# Nanobody substitutions against an Actinidia DRBM domain-containing protein

Target, a DRBM domain-containing protein from Actinidia (possibly a single domain of it): MASSKSRLYEICAAKHWHPPSFECCEDGPSHKKLYAFKVTIEVQLEGSTTILECHGAPKSKKKMAEQHATEGALWSVSAGSNYVG

Starting nanobody (VHH, 124 residues): ELQLVESGGGLVQAGGSLTVSCAASGRTSSIIIMGWSRQAPGKERELVAGIKRDGSTFYADSVKGRFTISRDNAKNTLYLQMNSLKPEDTAMYYCAALLLLGATITRPRVYPYWGQGTQVTVSG

In silico complex, binder last:
């Protein structure tokens, strides 16, 4: 079963975009550590470049934080090119 | 803050139909996409359907032709009409909203929200 992260890499490759970038931040004391991810995608559209930044919610488990942000990025790229309203 | 509340889940026979709803409240003016994801037991959450601010829709291949997403902007309510249901559609269905936090045209910053889910079980 392909993960959400693997699906995002596949979409970027199919569209001939750079691979997605993942950044993790952690905060809080060790017994209440929270993790949050930012997923950045360089979206290439006919003669222009858009830098999509998807910010995930803080989660107590790092994999959950990564999944949250990754799913948001998948939503964004699945919707196509109309991110600015 | 944004709140998403799903309803309408239940048990249905294969071949049947069901509609699930999602009521949104709070920071609804920042929403640029609303939609549905689902998570079956032992699987990762997957995108099902979405609707953009301009009204255009998109669907996962596994549900095209069977599911219809719609919304009532006056009530900030999202619907998913599910027809020709199959046992593999059994999952927790989560309302999703993608918020635009702040952006220039070239650097949109987005944030996803999920509801707590409503269970759909297809027997047969």
């Amino acid at each position: 079963m392909a993960s959400s992260k693997s699906r995002l890499y596949e979409i970027c490759a199919a569209k001939h975009w750079h691979p997605p970038s993942f950044e993790c931040c952690e905060d809080g004391p060790s017994h209440k550590k929270l993790y949050a991810f930012k997923v950045t995608i360089e979206v290439q559209l006919e003669g222009s470049t858009t830098i999509l930044e998807c910010h995930g919610a803080p989660k107590s488990k790092k994999k959950m934080a990564e999944q949250h942000a990754t799913e948001g990025a998948l939503w964004s790229v699945s919707a196509g090119s109309n991110y600015v309203g | 803050e944004l709140q998403l509340v799903e309803s309408g889940g239940g048990l249905v026979q294969a071949g049947g139909s069901l509609t699930v709803s999602c009521a949104a409240s709070g920071r609804t003016s920042s929403i640029i996409i609303m939609g549905w994801s689902r998570q079956a037991p032992g699987k990762e959450r997957e995108l099902v359907a979405g609707i953009k601010r301009d009204g255009s829709t998109f669907y996962a291949d596994s549900v095209k032709g069977r599911f219809t997403i719609s919304r009532d902007n006056a009530k900030n309510t999202l619907y998913l009409q599910m027809n020709s249901l199959k046992p593999e559609d059994t999952a927790m269905y989560y309302c999703a909203a993608l918020l635009l936090l702040g952006a220039t045209i070239t650097r949109p910053r987005v944030y996803p929200y999920w509801g707590q889910g409503t269970q759909v079980t297809v027997s047969g």

The site spans a target strand around Ile51 to His55, a helix bearing Glu71, Trp75 and Ala79, and a tail containing Asn82 to Val84. The binder's CDR3 pairs with the strand through backbone hydrogen bonds. Binder residues Ile33, Leu47, Phe58, Ala96 and Trp114 gather around target Trp75, while binder Arg45 forms a salt bridge with target Glu71.

All structures and outcomes here are computed predictions, with no measurements behind them. Numbering is sequential along each chain and follows no antibody scheme. Each round is compared with the baseline, the best design so far.

## Round 1: Gly35

With valine in place of Gly35 in CDR1, predicted binding strength shrinks sharply. The glycine only grazes target Trp75, and the variant yields no reliable pose. A branched side chain may crowd the space beside that ring, though no new contacts are available to confirm this. The starting design remains the baseline.

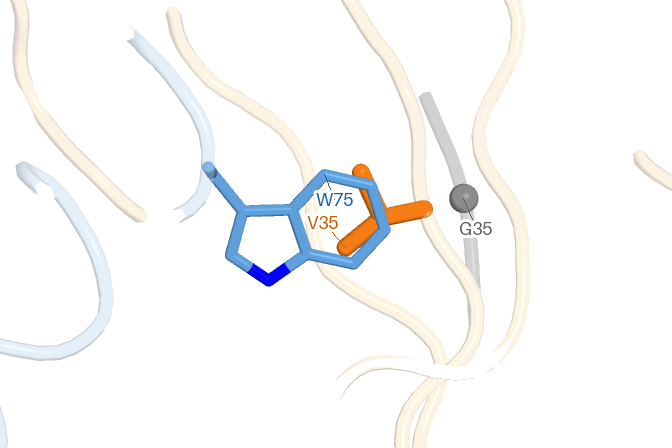
Valine in place of Gly35 near target Trp75, laid onto the earlier pose, with the old residue gray, the new orange and the target's blue. These views use one predicted model apiece and draw its polar contacts as dashes; the text counts only contacts that most of the models share.

## Round 2: Gly50, Val110, Tyr111

Leucine in place of Gly50, asparagine in place of Val110 and tryptophan in place of Tyr111 are predicted to destabilize the complex greatly. In the baseline, Gly50 brushes target Trp75, Val110 rests on target Leu52 and Cys54, and Tyr111 covers target His55 to Ala57. No dependable pose emerges. Crowding or the loss of a nonpolar contact could be responsible, and all three substitutions are dropped.

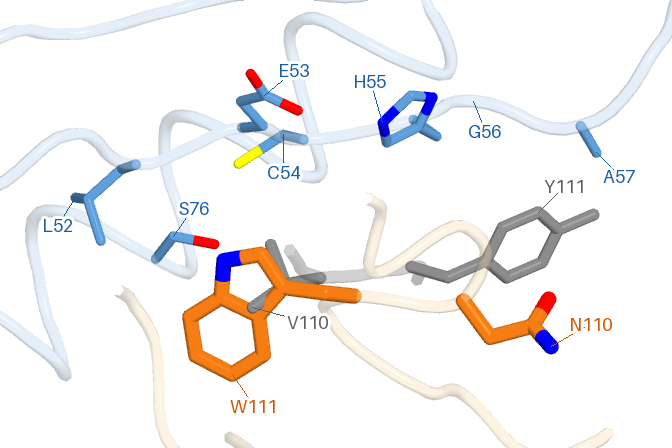
Tryptophan in place of Tyr111 and asparagine in place of Val110, with target Leu52 to Ala57.

## Round 3: Leu100, Ile105, Tyr111

The change to tyrosine in place of Leu100, tryptophan in place of Ile105 and methionine in place of Tyr111 is about neutral for predicted binding. The first two positions go from marginal contact to nothing steady, so the new rings find no partner. Met111 keeps the contact with target His55 and adds Glu53. The pose shifts, gaining salt bridges to target Arg7 and Glu42 but losing contacts with Trp75, which may offset each other. The baseline stands.

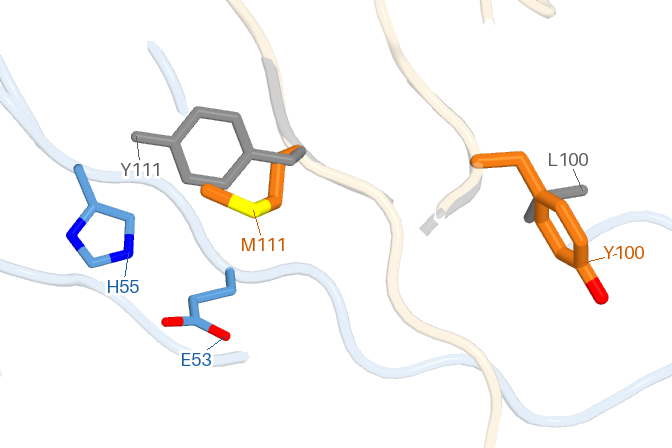
Methionine in place of Tyr111 and tyrosine in place of Leu100, with target Glu53 and His55 and the old binder laid onto the new pose.

## Round 4: Gly50

The model estimates that glutamate in place of Gly50 in CDR2 greatly diminishes binding. The glycine lies at the edge of target Trp75, and the variant cannot be placed with confidence. Glutamate and the earlier leucine differ in charge but both add bulk, suggesting that space is limited here. The substitution is discarded.

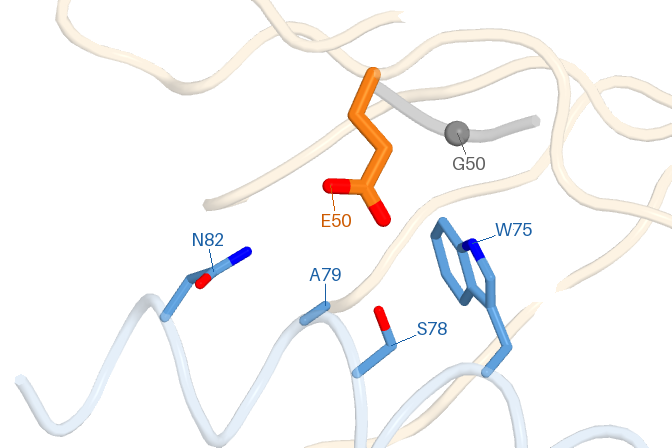
Glutamate in place of Gly50, with target Trp75, Ser78, Ala79 and Asn82.

## Round 5: Phe58, Thr106, Pro112

With serine in place of Phe58, serine in place of Thr106 and threonine in place of Pro112, predicted affinity is lower than the baseline's. Ser58 gives up the ring's packing against target Trp75, Ser78 and Ala79, and Ser106 loses a backbone bond to target Ile51. In the shifted pose, Thr112 leaves target His68 and bonds to the strand and Ser76. These gains apparently fail to compensate, and nothing is carried forward.

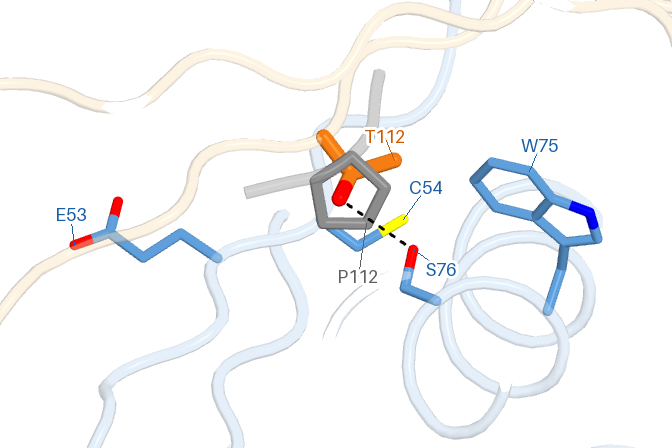
Threonine in place of Pro112, with target Glu53, Cys54, Trp75 and Ser76 and the old binder laid onto the new pose.

## Round 6: Asp54, Tyr111

With glycine in place of Asp54 and alanine in place of Tyr111, predicted binding strength persists. Asp54 has only a glancing contact with target Asn82 to lose. Ala111 gives up the tyrosine's packing on target His55 to Ala57, while a shifted pose brings binder Lys52 against target Tyr83. The ring at 111 seems dispensable, perhaps because other contacts substitute for it. The baseline is unchanged.

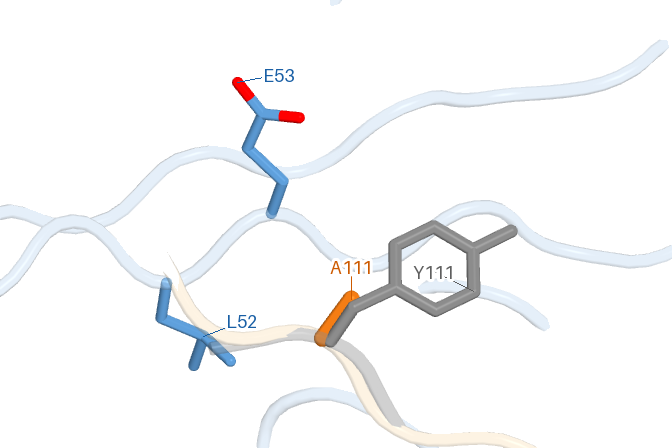
Alanine in place of Tyr111, with target Leu52 and Glu53 and the old binder laid onto the new pose.

## Round 7: Gly35, Arg109

Leucine in place of Gly35 and threonine in place of Arg109 destabilize the modelled complex. Leu35 reaches target Trp75, but binder Ile33 and Ser37 lose their contacts with that ring, as though displaced. Thr109 touches target His55 without the arginine's hydrogen bond to it or its contact with target Glu53. Either substitution could be at fault, and neither is kept.

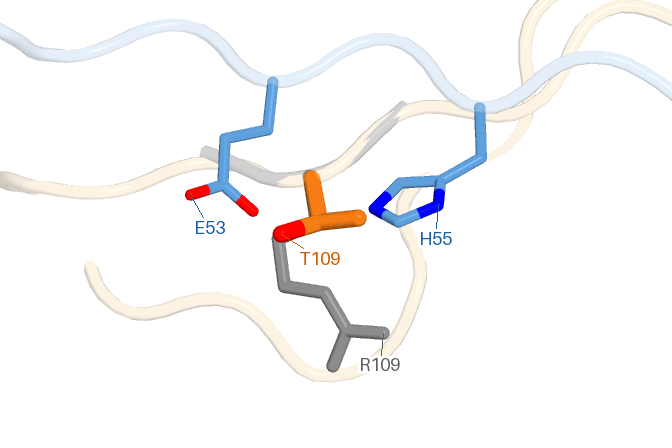
Threonine in place of Arg109, with target Glu53 and His55.

## Round 8: Gly35

The change to lysine in place of Gly35 badly hurts predicted binding. No credible pose remains. Where glycine just meets target Trp75, lysine would bring both bulk and charge into largely nonpolar surroundings, a plausible reason for the loss. The baseline keeps its glycine.

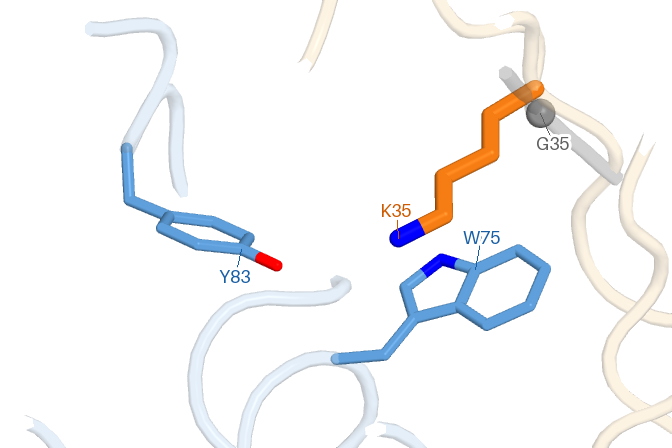
Lysine in place of Gly35, with target Trp75 and Tyr83.

## Round 9: Phe58

The model estimates that isoleucine in place of Phe58 in CDR2 boosts binding. The phenylalanine lies against target Trp75, Ser78 and Ala79, whereas isoleucine meets Ala79, Asn82 and Val84. A smaller side chain that remains hydrophobic may fit better toward the target's tail.

The whole pose also moves. The backbone of binder Trp36 bonds to target Trp75, and CDR3 slides along the strand so that binder Val110 pairs with target Ile51 and Glu53. This variant becomes the baseline.

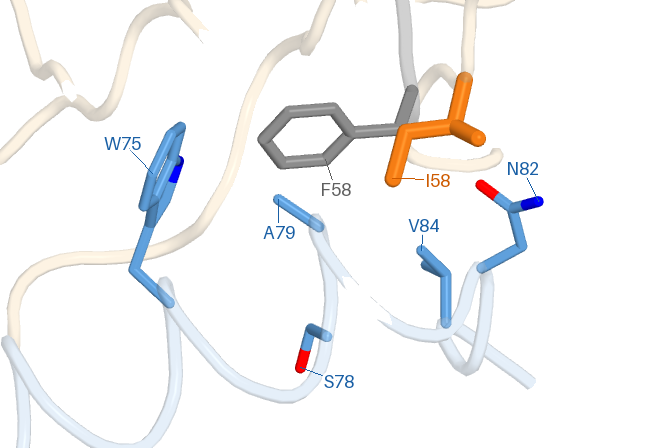
Isoleucine in place of Phe58, with target Trp75, Ser78, Ala79, Asn82 and Val84.

## Round 10: Gly35

With threonine in place of Gly35, predicted affinity is far lower than the baseline's. The glycine still skims target Trp75, and the variant has no trustworthy pose. Threonine resembles valine in shape, so its hydroxyl apparently does nothing to relieve the suspected crowding. It is not retained.

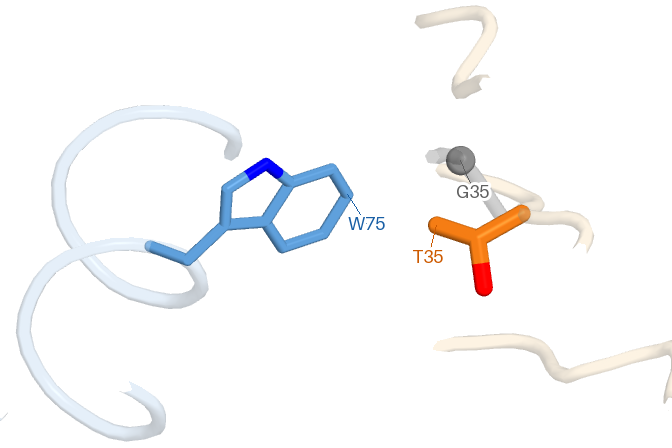
Threonine in place of Gly35, with target Trp75.

## Round 11: Gly35, Val110

With serine in place of Gly35 and isoleucine in place of Val110, computed binding strength shrinks markedly. Ile110 preserves the backbone pairing and the contact with target Leu52, exchanging target Leu45 for Thr50. Ser35 makes no lasting contact, and the shifted pose loses the bond from binder Trp36 to target Trp75. Earlier rounds cast suspicion on position 35, but this pair does not isolate it. Both are dropped.

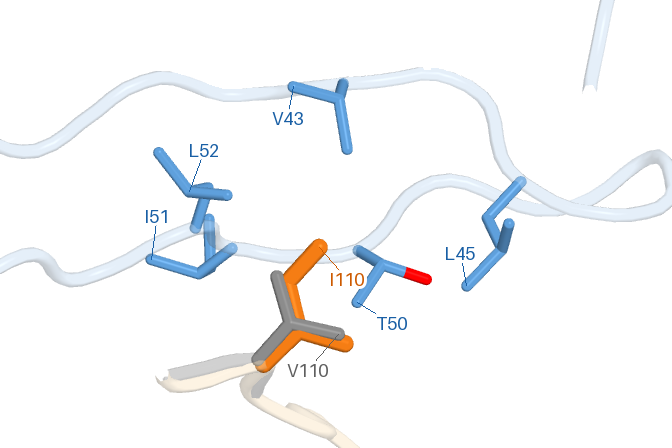
Isoleucine in place of Val110, with target Leu45, Thr50, Ile51 and Leu52.

## Round 12: Ala96

Tyrosine in place of Ala96, at the base of CDR3, strongly destabilizes the modelled complex. Both residues touch target Trp75, but with tyrosine the pose moves and hydrogen bonds to target Trp75 and Ser4 disappear. The large ring probably pushes apart surfaces that a methyl group allows to meet. Alanine stays.

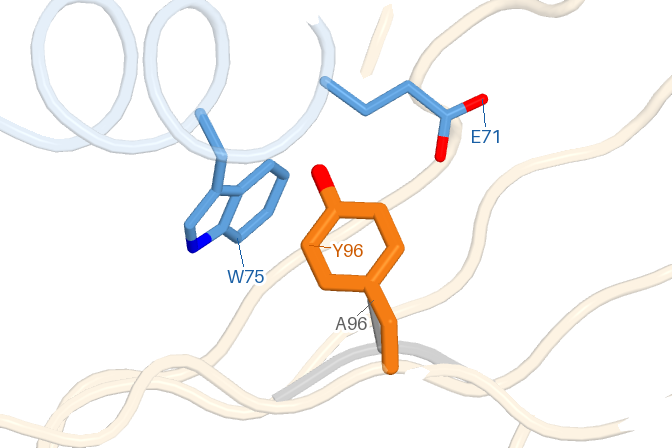
Tyrosine in place of Ala96, with target Glu71 and Trp75 and the old binder laid onto the new pose.

## Round 13: Tyr111, Pro112

The change to asparagine in place of Tyr111 and arginine in place of Pro112 severely hurts predicted binding. In the baseline, the tyrosine leans on target Glu53 and the proline on target Leu52 and Cys54. The variant gives no reliable pose. A long, charged arginine may be a poor match for the proline's nonpolar patch, although the two effects cannot be separated. The baseline holds.

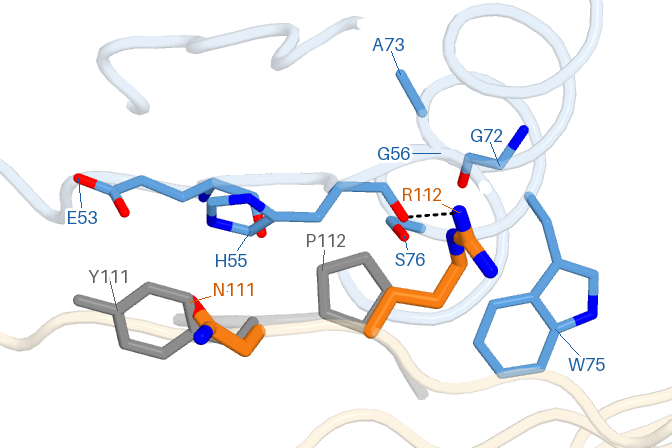
Arginine in place of Pro112 and asparagine in place of Tyr111, with target Glu53, His55, Trp75 and Ser76.

## Round 14: Leu98, Arg109, Val110

The model estimates that serine in place of Leu98, lysine in place of Arg109 and glycine in place of Val110 greatly diminish binding. Beforehand, Leu98 grazes target Ser76, Arg109 forms a salt bridge with target Glu53, and Val110 sits against target Leu45 and Leu52. Afterward, no pose is convincing. Glycine could both remove packing and loosen the paired backbone, but the other substitutions may contribute. None is kept.

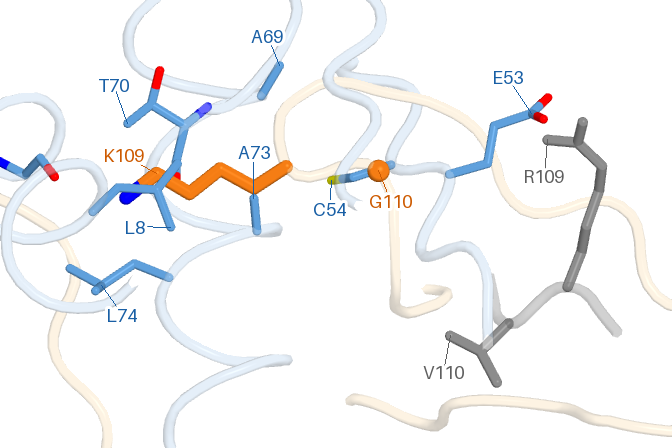
Glycine in place of Val110 and lysine in place of Arg109, laid onto the earlier pose, with target residues including Glu53 and Cys54.

## Round 15: Tyr111

With histidine in place of Tyr111, predicted affinity is similar to the baseline's. Histidine keeps the packing against target Glu53 and adds a hydrogen bond to it. That bond may bring little because water can satisfy the same groups. Tyrosine is retained.

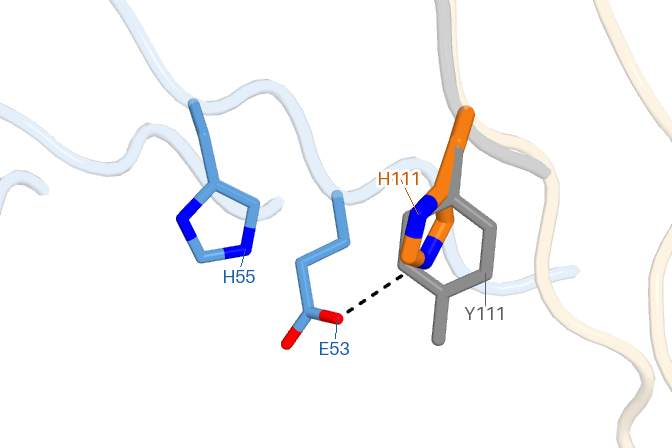
Histidine in place of Tyr111, with target Glu53 and His55.

## Round 16: Tyr59, Tyr111

With isoleucine in place of Tyr59 and asparagine in place of Tyr111, expected binding strength shrinks. Asn111 still contacts target Glu53, while Ile59 loses a faint contact with target Val84. Nearby, binder Lys52 loses its bond to the backbone of target Gly80, and binder Ile58 leaves target Ala79. This suggests a disturbed CDR2 without clearing the asparagine. The pair is discarded.

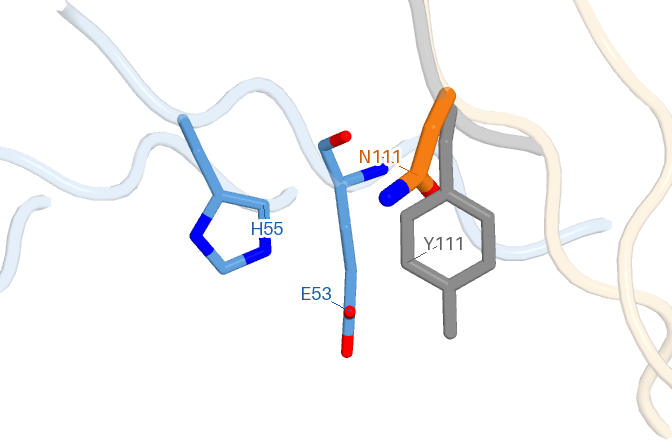
Asparagine in place of Tyr111, with target Glu53 and His55.

## Round 17: Pro112

Asparagine in place of Pro112 is predicted to destabilize the complex greatly. It keeps the contact with target Cys54 and bonds to target Ser76, but leaves target Leu52. The pose shifts, and binder Trp36 loses its bond to target Trp75. Proline's rigid, nonpolar ring seems worth more than the new hydrogen bond, and it stays.

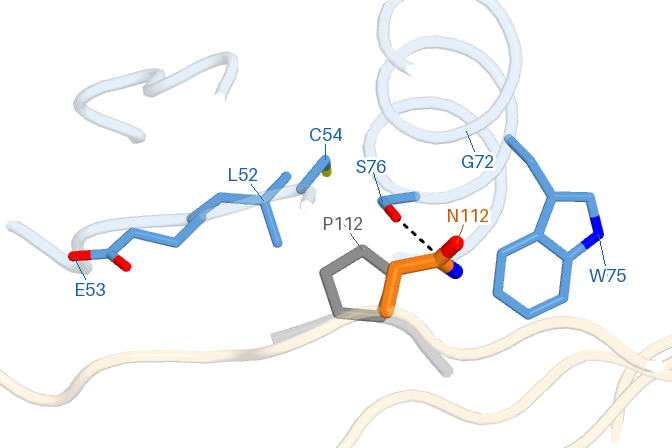
Asparagine in place of Pro112, with target Leu52, Cys54, Trp75 and Ser76.

## Round 18: Ser29, Pro108

The change to phenylalanine in place of Ser29 and isoleucine in place of Pro108 helps predicted binding. Position 29 in CDR1 has no steady target contact before or after. In CDR3, Pro108 touches target Thr50 and pairs with Ile51. In a shifted pose, Ile108 keeps both, adds target Leu52, Tyr83 and Val84, and also pairs with Glu53.

Unlike proline, isoleucine has a backbone NH to donate, and its hydrophobic side chain can bridge strand and tail. That plausibly explains the gain, though it is not tested alone. Both substitutions enter the baseline.

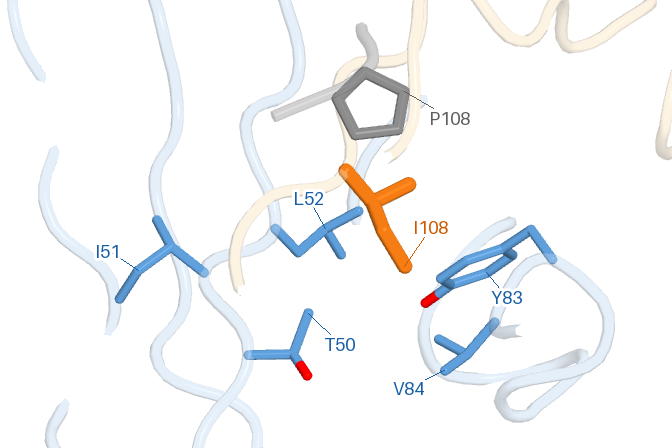
Isoleucine in place of Pro108, with target Thr50 to Leu52, Tyr83 and Val84 and the old binder laid onto the new pose.

## Round 19: Lys52, Leu98, Ile105

The model estimates that arginine in place of Lys52, valine in place of Leu98 and threonine in place of Ile105 boost binding. Arg52 bonds to the backbone of target Ser78, where lysine uses that of Ala79. Val98 meets target Trp75 instead of Gly72 and Ser76, and position 105 still only brushes target Thr50. Elsewhere, binder Ile32, Ile33 and Leu100 gain contacts while Ile58 and Ile108 lose some. The fit around the helix may improve, but no single substitution can be credited. All three are carried forward.

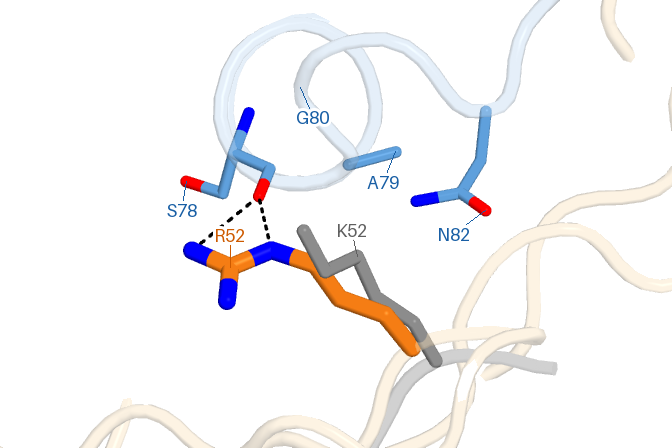
Arginine in place of Lys52, with target Ser78, Ala79, Gly80 and Asn82.

## The resulting design

Best design overall: ELQLVESGGGLVQAGGSLTVSCAASGRTFSIIIMGWSRQAPGKERELVAGIRRDGSTIYADSVKGRFTISRDNAKNTLYLQMNSLKPEDTAMYYCAAVLLLGATTTRIRVYPYWGQGTQVTVSG

It differs from the start by Phe29, Arg52, Ile58, Val98, Thr105 and Ile108. Its predicted binding is far better, and its interface is modelled with confidence.

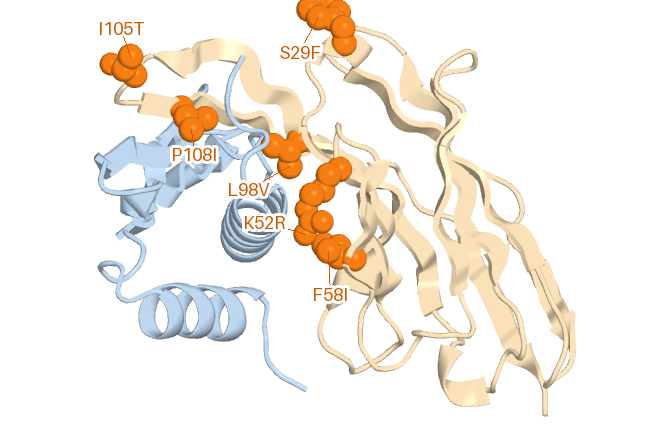
The whole final complex, with the target pale blue, the binder pale orange and side chains that differ from the start as orange spheres.

## What this target wants from a binder

Along the target strand, the predictions favor backbone pairing from binder positions 106, 108 and 110 to target Ile51, Glu53 and His55. They favor nonpolar side chains in this loop, namely Ile108, Val110 and the rigid Pro112, with binder Arg107 and Arg109 placed to form salt bridges with target Glu53. Binder position 111 tolerates several side chains.

Around target Trp75, they favor a hydrophobic lining of binder Ile33, Leu47, Ala96 and Val98, with glycine at 35 and 50. Binder Ser37, Arg45 and Trp114 supply polar partners for target Glu71, and binder Arg52 bonds to the end of the helix. Isoleucine is preferred to phenylalanine at binder position 58, though the final contacts do not explain why.

The predictions argue against adding side chains at binder positions 35 and 50, placing a bulky ring at 96, or trading Val110 or Pro112 for polar or flexible residues, even where a new hydrogen bond results.